Student: The target is a viral endolysin: MTALKNTVMAAVAAAGLTGAFTLVDRFEWTGKETRTYVDPVGVATICRGHTGPLTKKGSATLAECDDATLKDLLTAQKVVRSCTTVPMTPGEMNAWTSFAFNVGPGRAGVKDGFCRLKNGRIPTHIAYIESHQPVKACGMLMSWTMPGTSVHSGLKKRREAEMALCLSDLR

The starting nanobody, numbered sequentially along its chain, is: QVQLVESGGGLVQSGDSLRLSCTASGRSSSFLLMGWYRQAPGKRRELVADIAWSGSTNYADSVKGRFTISRDNTKDTVYLQMNSLKPEDTAVYYCNALGSRDLEFYWGKGTQVTVSS

The predicted pose of the binder on its target:
């Protein structure tokens, strides 16, 4: 257990994803998701929002949850890199990876996300990133809070934490 | 134009407390993030603390437990309560804010804090 935990966290650090992992741990974790549950829309879920094969085990150790989270973060980082070309600071990469972990890549006609909006257009934060305006891009995280819904206050706090991380290396 | 005006700096002895204030004036009245940075001679500017609109805070490790940041959104003012000051806290302290509409950083001119042993 301890050896696996240390190996996972070493891999998180080696990938430069400690900031993203910290945010996901803070905002996706209530301490009781080590058993598989069905979310409100019928999706089998475990740990920090993981919907992959680990859900079929019925329960997971904390170390298995950390490993699943690392794999999901690596997927989210690939999403960030797939639709951006401008180099990012560590704070930007971690913040956008945490964001992409939460909202996904997006898809035209389906849902808004990091790379694409439901209406098919490129999100404003991508336009700012790719035009070398990263401070403005970081500030656009505050447009992703779902005003008028029961989740708004929680999302607002999450986006504020992501924004602060995003800006942290841009002084 | 937005202006950030700091106050509360000065010369104090090790172990003393100081309270810094920074008030934004000008056209904009809404800031996504407000905070304090410091720069000692020959060193890079570093984050001390910041606070988001909702009250979420971050602190540098070197000041955790000794410094407290707060904000009054109705007055566009951010405060830094600095307790148990040490000589290594000696620096120029700069107020910083991110505008909600223009998404630009604003900086104050800074206020000197000097902590003698």
């Amino acid at each position: 257990m301890t050896a696996l935990k240390n190996t996972v966290m070493a891999a998180v650090a080696a990938a430069g994803l400690t900031g993203a992992f910290t945010l996901v741990d803070r905002f996706e974790w209530t301490g009781k998701e080590t058993r598989t549950y069905v979310d409100p829309v019928g999706v089998a879920t475990i740990c920090r929002g993981h919907t992959g094969p680990l859900t079929k085990k019925g329960s997971a150790t904390l170390a298995e949850c950390d490993d699943a989270t690392l794999k999901d973060l690596l997927t989210a980082q690939k999403v960030v890199r797939s639709c951006t070309t401008v180099p990012m600071t560590p704070g930007e990469m971690n913040a956008w990876t945490s964001f992409a972990f939460n909202v996904g890549p997006g898809r035209a006609g389906v849902k808004d996300g990091f790379c694409r909006l439901k209406n098919g257009r490129i999100p404003t934060h991508i336009a700012y990133i790719e035009s070398h305006q990263p401070v403005k891009a970081c500030g656009m995280l505050m447009s992703w809070t779902m005003p008028g819904t029961s989740v708004h206050s929680g999302l607002k706090k999450r986006r504020e934490a992501e924004m602060a991380l995003c800006l942290s290396d841009l002084r | 134009q937005v202006q950030l005006v700091e106050s509360g700096g000065g010369l104090v002895q090790s172990g003393d407390s100081l309270r810094l204030s920074c008030t934004a004036s000008g056209r904009s009245s809404s800031f996504l993030l407000m905070g304090w940075y410091r720069q000692a001679p020959g060193k890079r500017r570093e984050l001390v603390a910041d606070i988001a609109w909702s009250g979420s805070t971050n602190y540098a490790d070197s000041v955790k437990g000794r410094f407290t940041i707060s904000r009054d959104n109705t007055k566009d003012t951010v405060y830094l309560q600095m307790n148990s000051l040490k000589p290594e806290d000696t620096a120029v302290y700069y107020c910083n804010a991110l505008g909600s509409r223009d998404l630009e950083f604003y900086w104050g001119k800074g206020t000197q804090v000097t902590v003698s042993s």

Tutor: Every structure and effect described here is predicted by computation, not measured.

Student: If we change the binder's Ser54 to Ile, do we lose affinity?

Tutor: Yes, predicted affinity falls. Ser54, in CDR2, hydrogen-bonds to the target's Glu160, which an isoleucine side chain cannot do. That may explain the loss, though the variant cannot be placed reliably on the target.

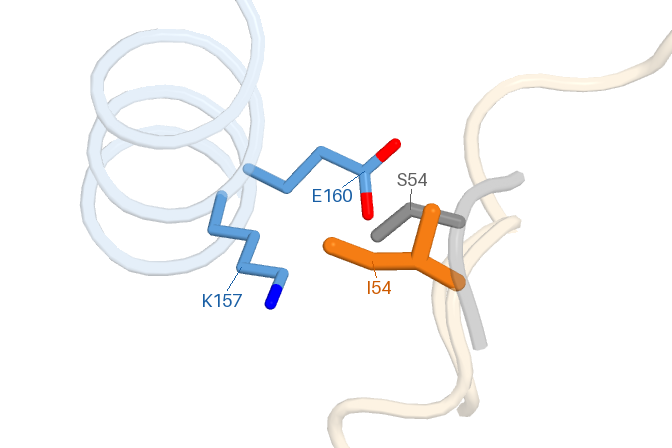
Ser54 to Ile, with the old side chain gray, the new one orange, and target residues Lys157 and Glu160 blue. Dashes in these pictures mark polar contacts in a single prediction; the text goes by what most predictions agree on, which may be fewer bonds.

Student: How does a variant with Ser30 to Arg, Phe31 to Leu, Ala52 to Ile and Leu98 to Phe fare against the parent?

Tutor: It is predicted to fare worse, with an uncertain placement. In the parent, positions 30 and 31 of CDR1 make no lasting contact, Ala52 rests against target Glu160, and Leu98 in CDR3 only grazes the target. Larger residues at 52 or 98 might crowd the interface.

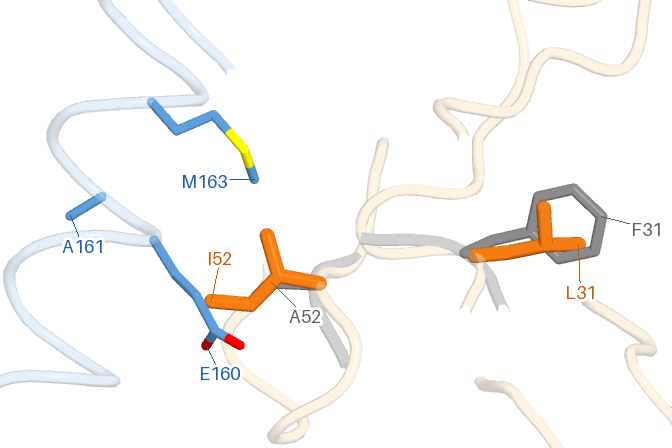
Ala52 to Ile and Phe31 to Leu, overlaid on the parent's pose near target Glu160 and Met163.

Student: Say whether Leu103 to Met with Phe105 to Gln raises binding.

Tutor: It doesn't; it lowers predicted binding. In CDR3, Leu103 lies against target Lys136, Gly139 and Met140, while Phe105 covers target Val135 and Leu167. The new contacts are unclear, but polar glutamine seems a poor match for that hydrophobic pair.

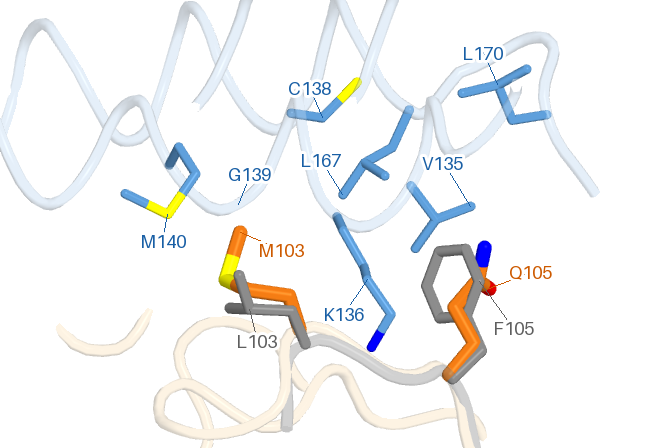
Leu103 to Met and Phe105 to Gln, overlaid on the parent's pose near target Val135, Met140 and Leu167.

Student: Does Leu98 to Ile leave binding unchanged?

Tutor: No, modelled binding goes down. Leu98 just brushes target Val135, Gly139, Met163 and Leu167, and the variant has no dependable pose. Such light contacts don't explain the loss.

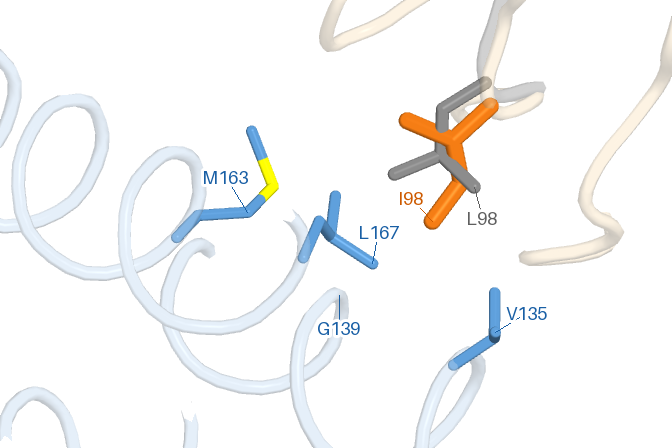
Leu98 to Ile beside target Val135, Gly139, Met163 and Leu167.

Student: If we change Leu32 to Met and Leu103 to Gln, do we lose affinity?

Tutor: Yes, computed affinity falls. Leu32 sits against target Met142 and Met163, and Leu103 also supplies nonpolar packing. Glutamine may weaken the latter, but with two substitutions and an unresolved pose, neither can be singled out.

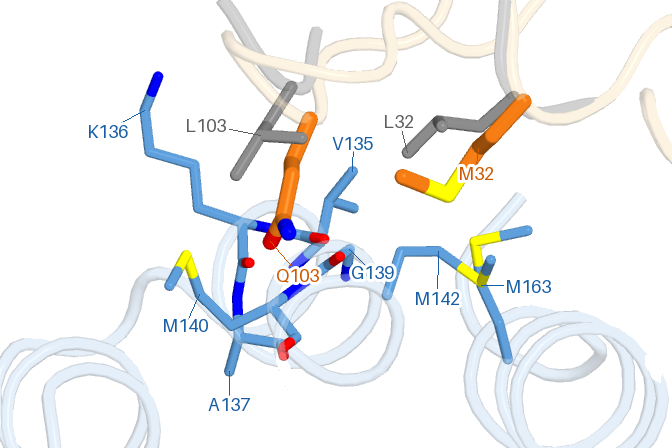
Leu103 to Gln and Leu32 to Met, overlaid on the parent's pose near target Met140, Met142 and Met163.

Student: How does Phe105 to Thr compare with the parent?

Tutor: It fares worse in the prediction. Its placement is uncertain, but threonine is probably too short and polar to cover target Val135 and Leu167 as the phenyl ring does.

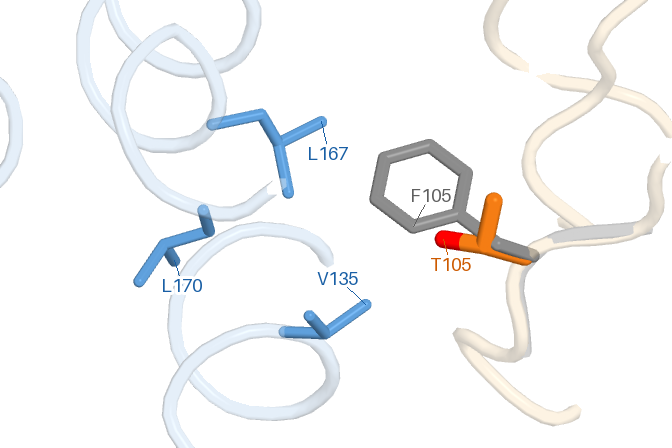
Phe105 to Thr, overlaid on the parent's pose near target Val135 and Leu167.

Student: Say whether Asp50 to Met raises binding.

Tutor: It does, by a large predicted margin. Asp50, in CDR2, hardly reaches target Ala164, whereas methionine packs against both Ala164 and Leu167. Replacing a charge beside this nonpolar patch with a hydrophobic chain probably makes it easier to bury.

Elsewhere, framework Tyr37 trades its contact with target Arg171 for a hydrogen bond to the backbone of target Leu167. The binder's Leu47 now meets target Ser168, and its Ser56 hydrogen-bonds to target Glu160. This variant becomes the parent.

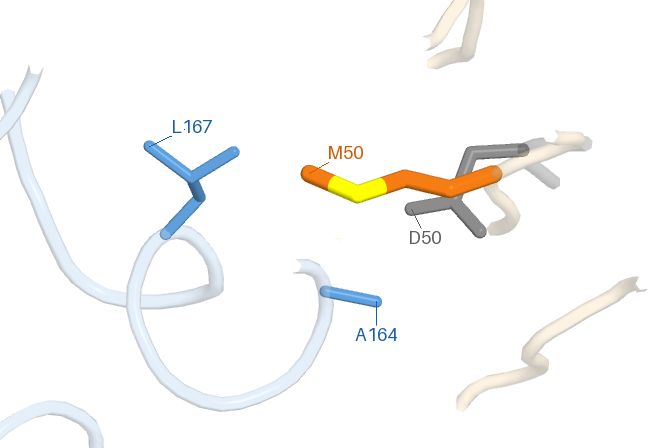
Asp50 to Met beside target Ala164 and Leu167.

Student: Does Leu33 to Asp with Phe105 to Ser leave binding unchanged?

Tutor: No, predicted binding drops sharply. Leu33, in CDR1, rests on target Met163, and Phe105 on target Val135 and Leu167. No clear pose emerges, but both substitutions plausibly strip away hydrophobic packing.

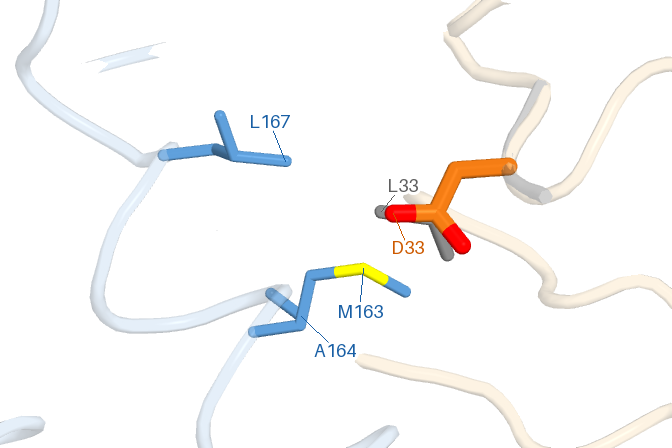
Leu33 to Asp, overlaid on the parent's pose near target Met163, Ala164 and Leu167.

Student: If we change Leu98 to Asp and Leu103 to Trp, do we lose affinity?

Tutor: Yes, expected affinity falls steeply, and the pose is in doubt. Aspartate would bring a charge to the nonpolar surface that Leu98 skims, while tryptophan may be too bulky for Leu103's place against target Gly139. Either could be responsible.

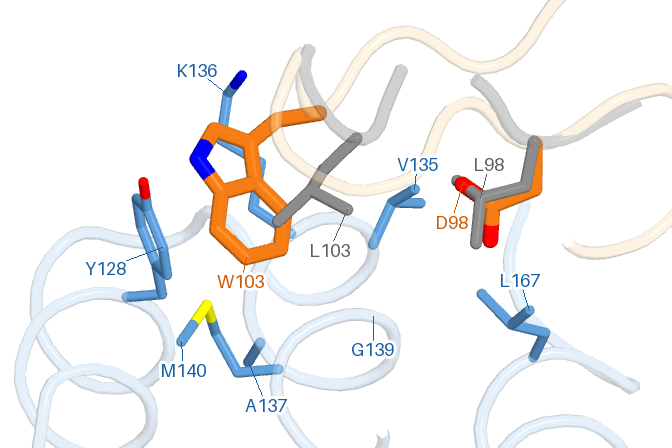
Leu103 to Trp and Leu98 to Asp, overlaid on the parent's pose near target Val135, Gly139 and Met140.

Student: How does Leu103 to Pro fare by itself?

Tutor: It is predicted to fare far worse than the parent. Proline probably gives up leucine's packing against target Lys136, Gly139 and Met140, and may distort CDR3, although there is no trustworthy structure to show it.

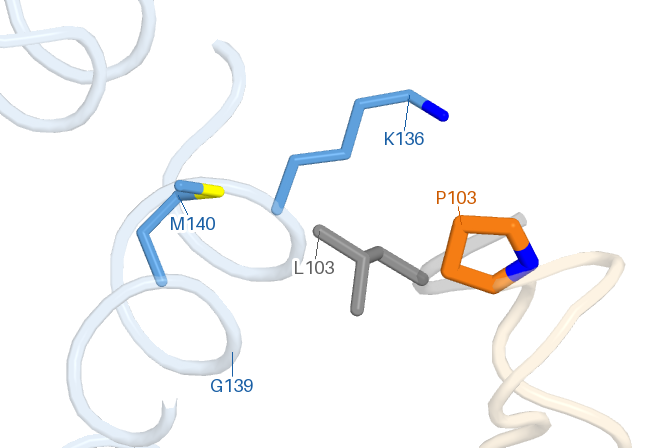
Leu103 to Pro, overlaid on the parent's pose near target Lys136, Gly139 and Met140.

Student: Say whether Trp53 to Asp raises binding.

Tutor: It does, and the computed gain is large. Trp53, in CDR2, has no stable target contact, while aspartate forms a salt bridge with target Lys156, despite lying near the like charge of target Glu160. The binder's Leu33 also gains packing against target Leu167, and its Ser54 adds a backbone hydrogen bond to Glu160. The benefit could come from the new contacts, from shedding a bulky ring, or both. This is the new parent.

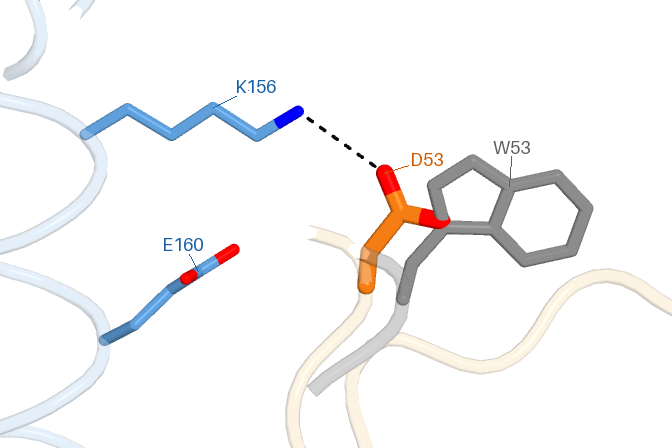
Trp53 to Asp beside target Lys156 and Glu160.

Student: Do Leu33 to Arg, Ala52 to Val, Ser54 to Asp and Glu104 to Met together leave binding unchanged?

Tutor: No, modelled binding goes down greatly, with no settled pose. Arginine puts a charge by target Met163 and Leu167, while valine adds bulk and aspartate adds like charge by target Glu160. Methionine cannot keep Glu104's salt bridge to target Lys136. Any of these may contribute.

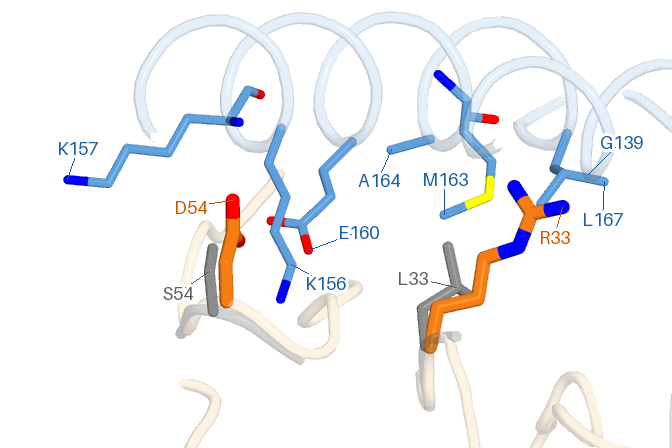
Leu33 to Arg and Ser54 to Asp, overlaid on the parent's pose near target Glu160, Met163 and Leu167.

Student: If we change Asp53 to Gln and Asn58 to Leu, do we lose affinity?

Tutor: No, we are predicted to gain it. Gln53 only grazes target Lys156 and Glu160, so both the salt bridge and the like-charge pairing disappear. Leu58 lies against target Ala164 as asparagine does, but is nonpolar, and the binder's Leu33 now reaches that alanine too. Less repulsion or better hydrophobic burial could explain the gain; either way, the salt bridge appears dispensable. Both substitutions carry forward.

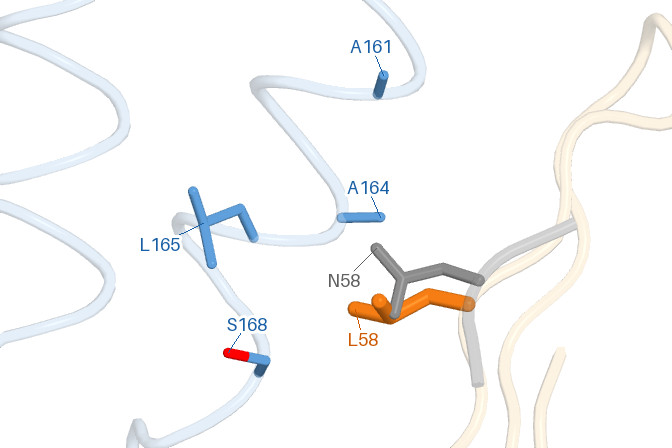
Asn58 to Leu beside target Ala161, Ala164, Leu165 and Ser168.

Student: How does a variant with Leu32 to Thr, Leu33 to Ile, Met50 to Leu and Phe105 to Met fare?

Tutor: It fares better in the prediction and becomes the parent. Ile33 and Met105 keep their predecessors' partners. Thr32 retains target Met163 but loses Met142, and Leu50 retains target Ala164 but loses Leu167. The binder's Asp102 also loses a backbone hydrogen bond to target Lys136. These contacts don't account for the improvement, and no one substitution can take the credit.

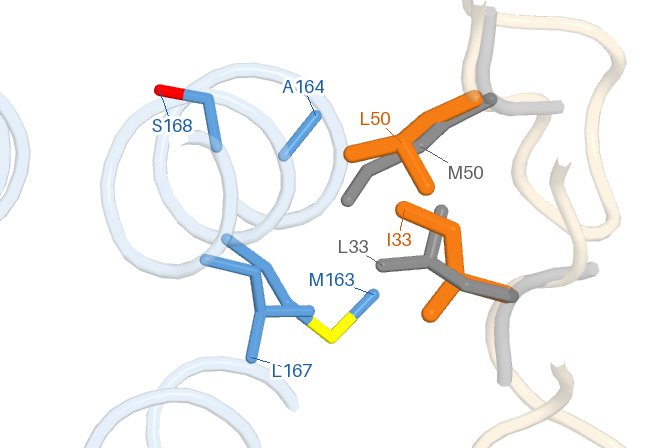
Leu33 to Ile and Met50 to Leu beside target Met163, Ala164 and Leu167.

Student: Say whether Ile33 to Pro raises binding.

Tutor: It doesn't; it lowers computed binding. Proline still touches target Met163 and Leu167 but lets go of Ala164. Although the binder's Asp102 regains its bond, Thr32 leaves target Met163, and both Ser54's backbone bond and Ser56's bond to target Glu160 disappear. Proline's rigidity may shift how CDR1 and CDR2 sit.

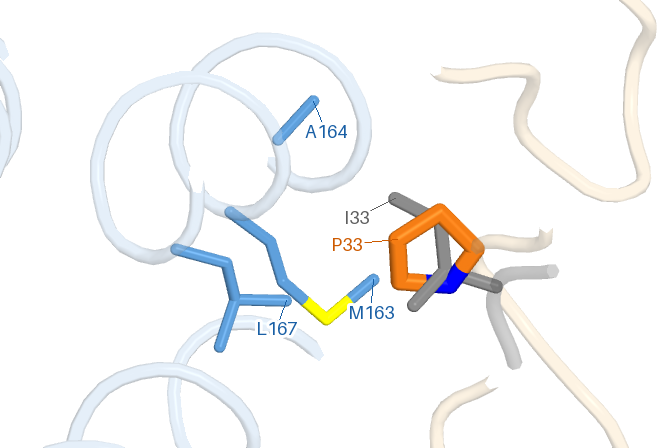
Ile33 to Pro beside target Met163, Ala164 and Leu167.

Student: Do Ser28 to Thr, Ile33 to Leu, Leu50 to Asp and Glu104 to Arg leave binding unchanged?

Tutor: No, predicted binding falls a long way, and the pose is unreliable. Ser28 makes no consistent contact, and leucine at 33 is tolerated in earlier parents. The likelier causes are the charge returning beside target Ala164 and arginine facing target Lys136 in place of a salt bridge.

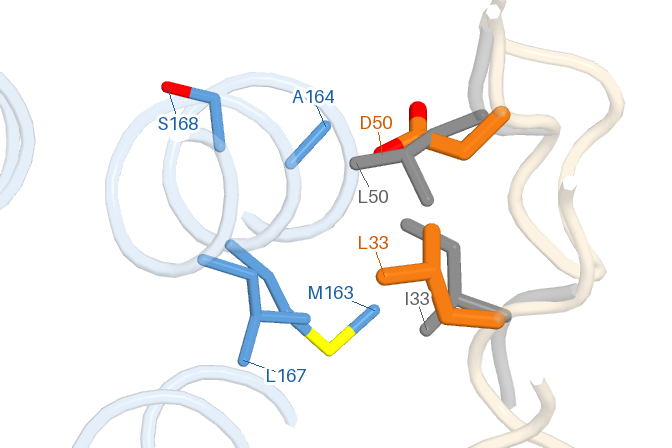
Ile33 to Leu and Leu50 to Asp, overlaid on the parent's pose near target Met163, Ala164 and Leu167.

Student: Which design is best overall, and what does this target want?

Tutor: The best carries Thr32, Ile33, Leu50, Gln53, Leu58 and Met105. It has a confidently modelled interface and is predicted to bind far better than the start: QVQLVESGGGLVQSGDSLRLSCTASGRSSSFTIMGWYRQAPGKRRELVALIAQSGSTLYADSVKGRFTISRDNTKDTVYLQMNSLKPEDTAVYYCNALGSRDLEMYWGKGTQVTVSS

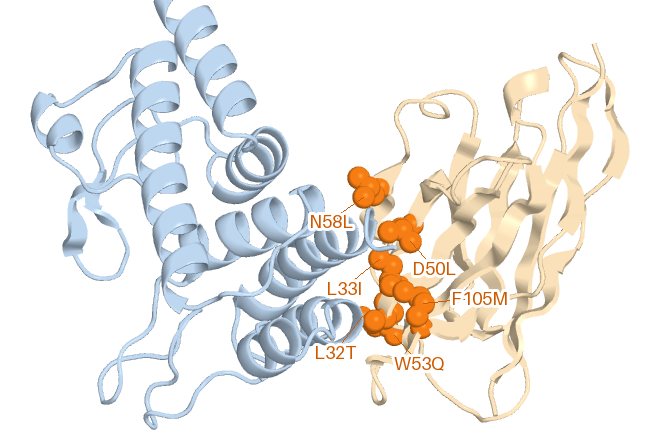
The final complex, with the target pale blue, the binder pale orange and side chains that differ from the start as orange spheres.

Tutor: The predictions favor hydrophobic side chains at binder positions 33, 50 and 58, covering the target's helical patch of Met163, Ala164 and Leu167. In CDR3, they favor leucine at 103 and a sizeable nonpolar residue at 105, over target Val135 and Leu167. Around that core, they favor small Ala52 and hydrogen-bonding Ser54 and Ser56 at target Glu160, Glu104 opposite target Lys136, and a polar residue over tryptophan at 53. They disfavor charges on the hydrophobic patch, proline at 33 or 103, isoleucine at 54 or 98, and small polar residues at 105.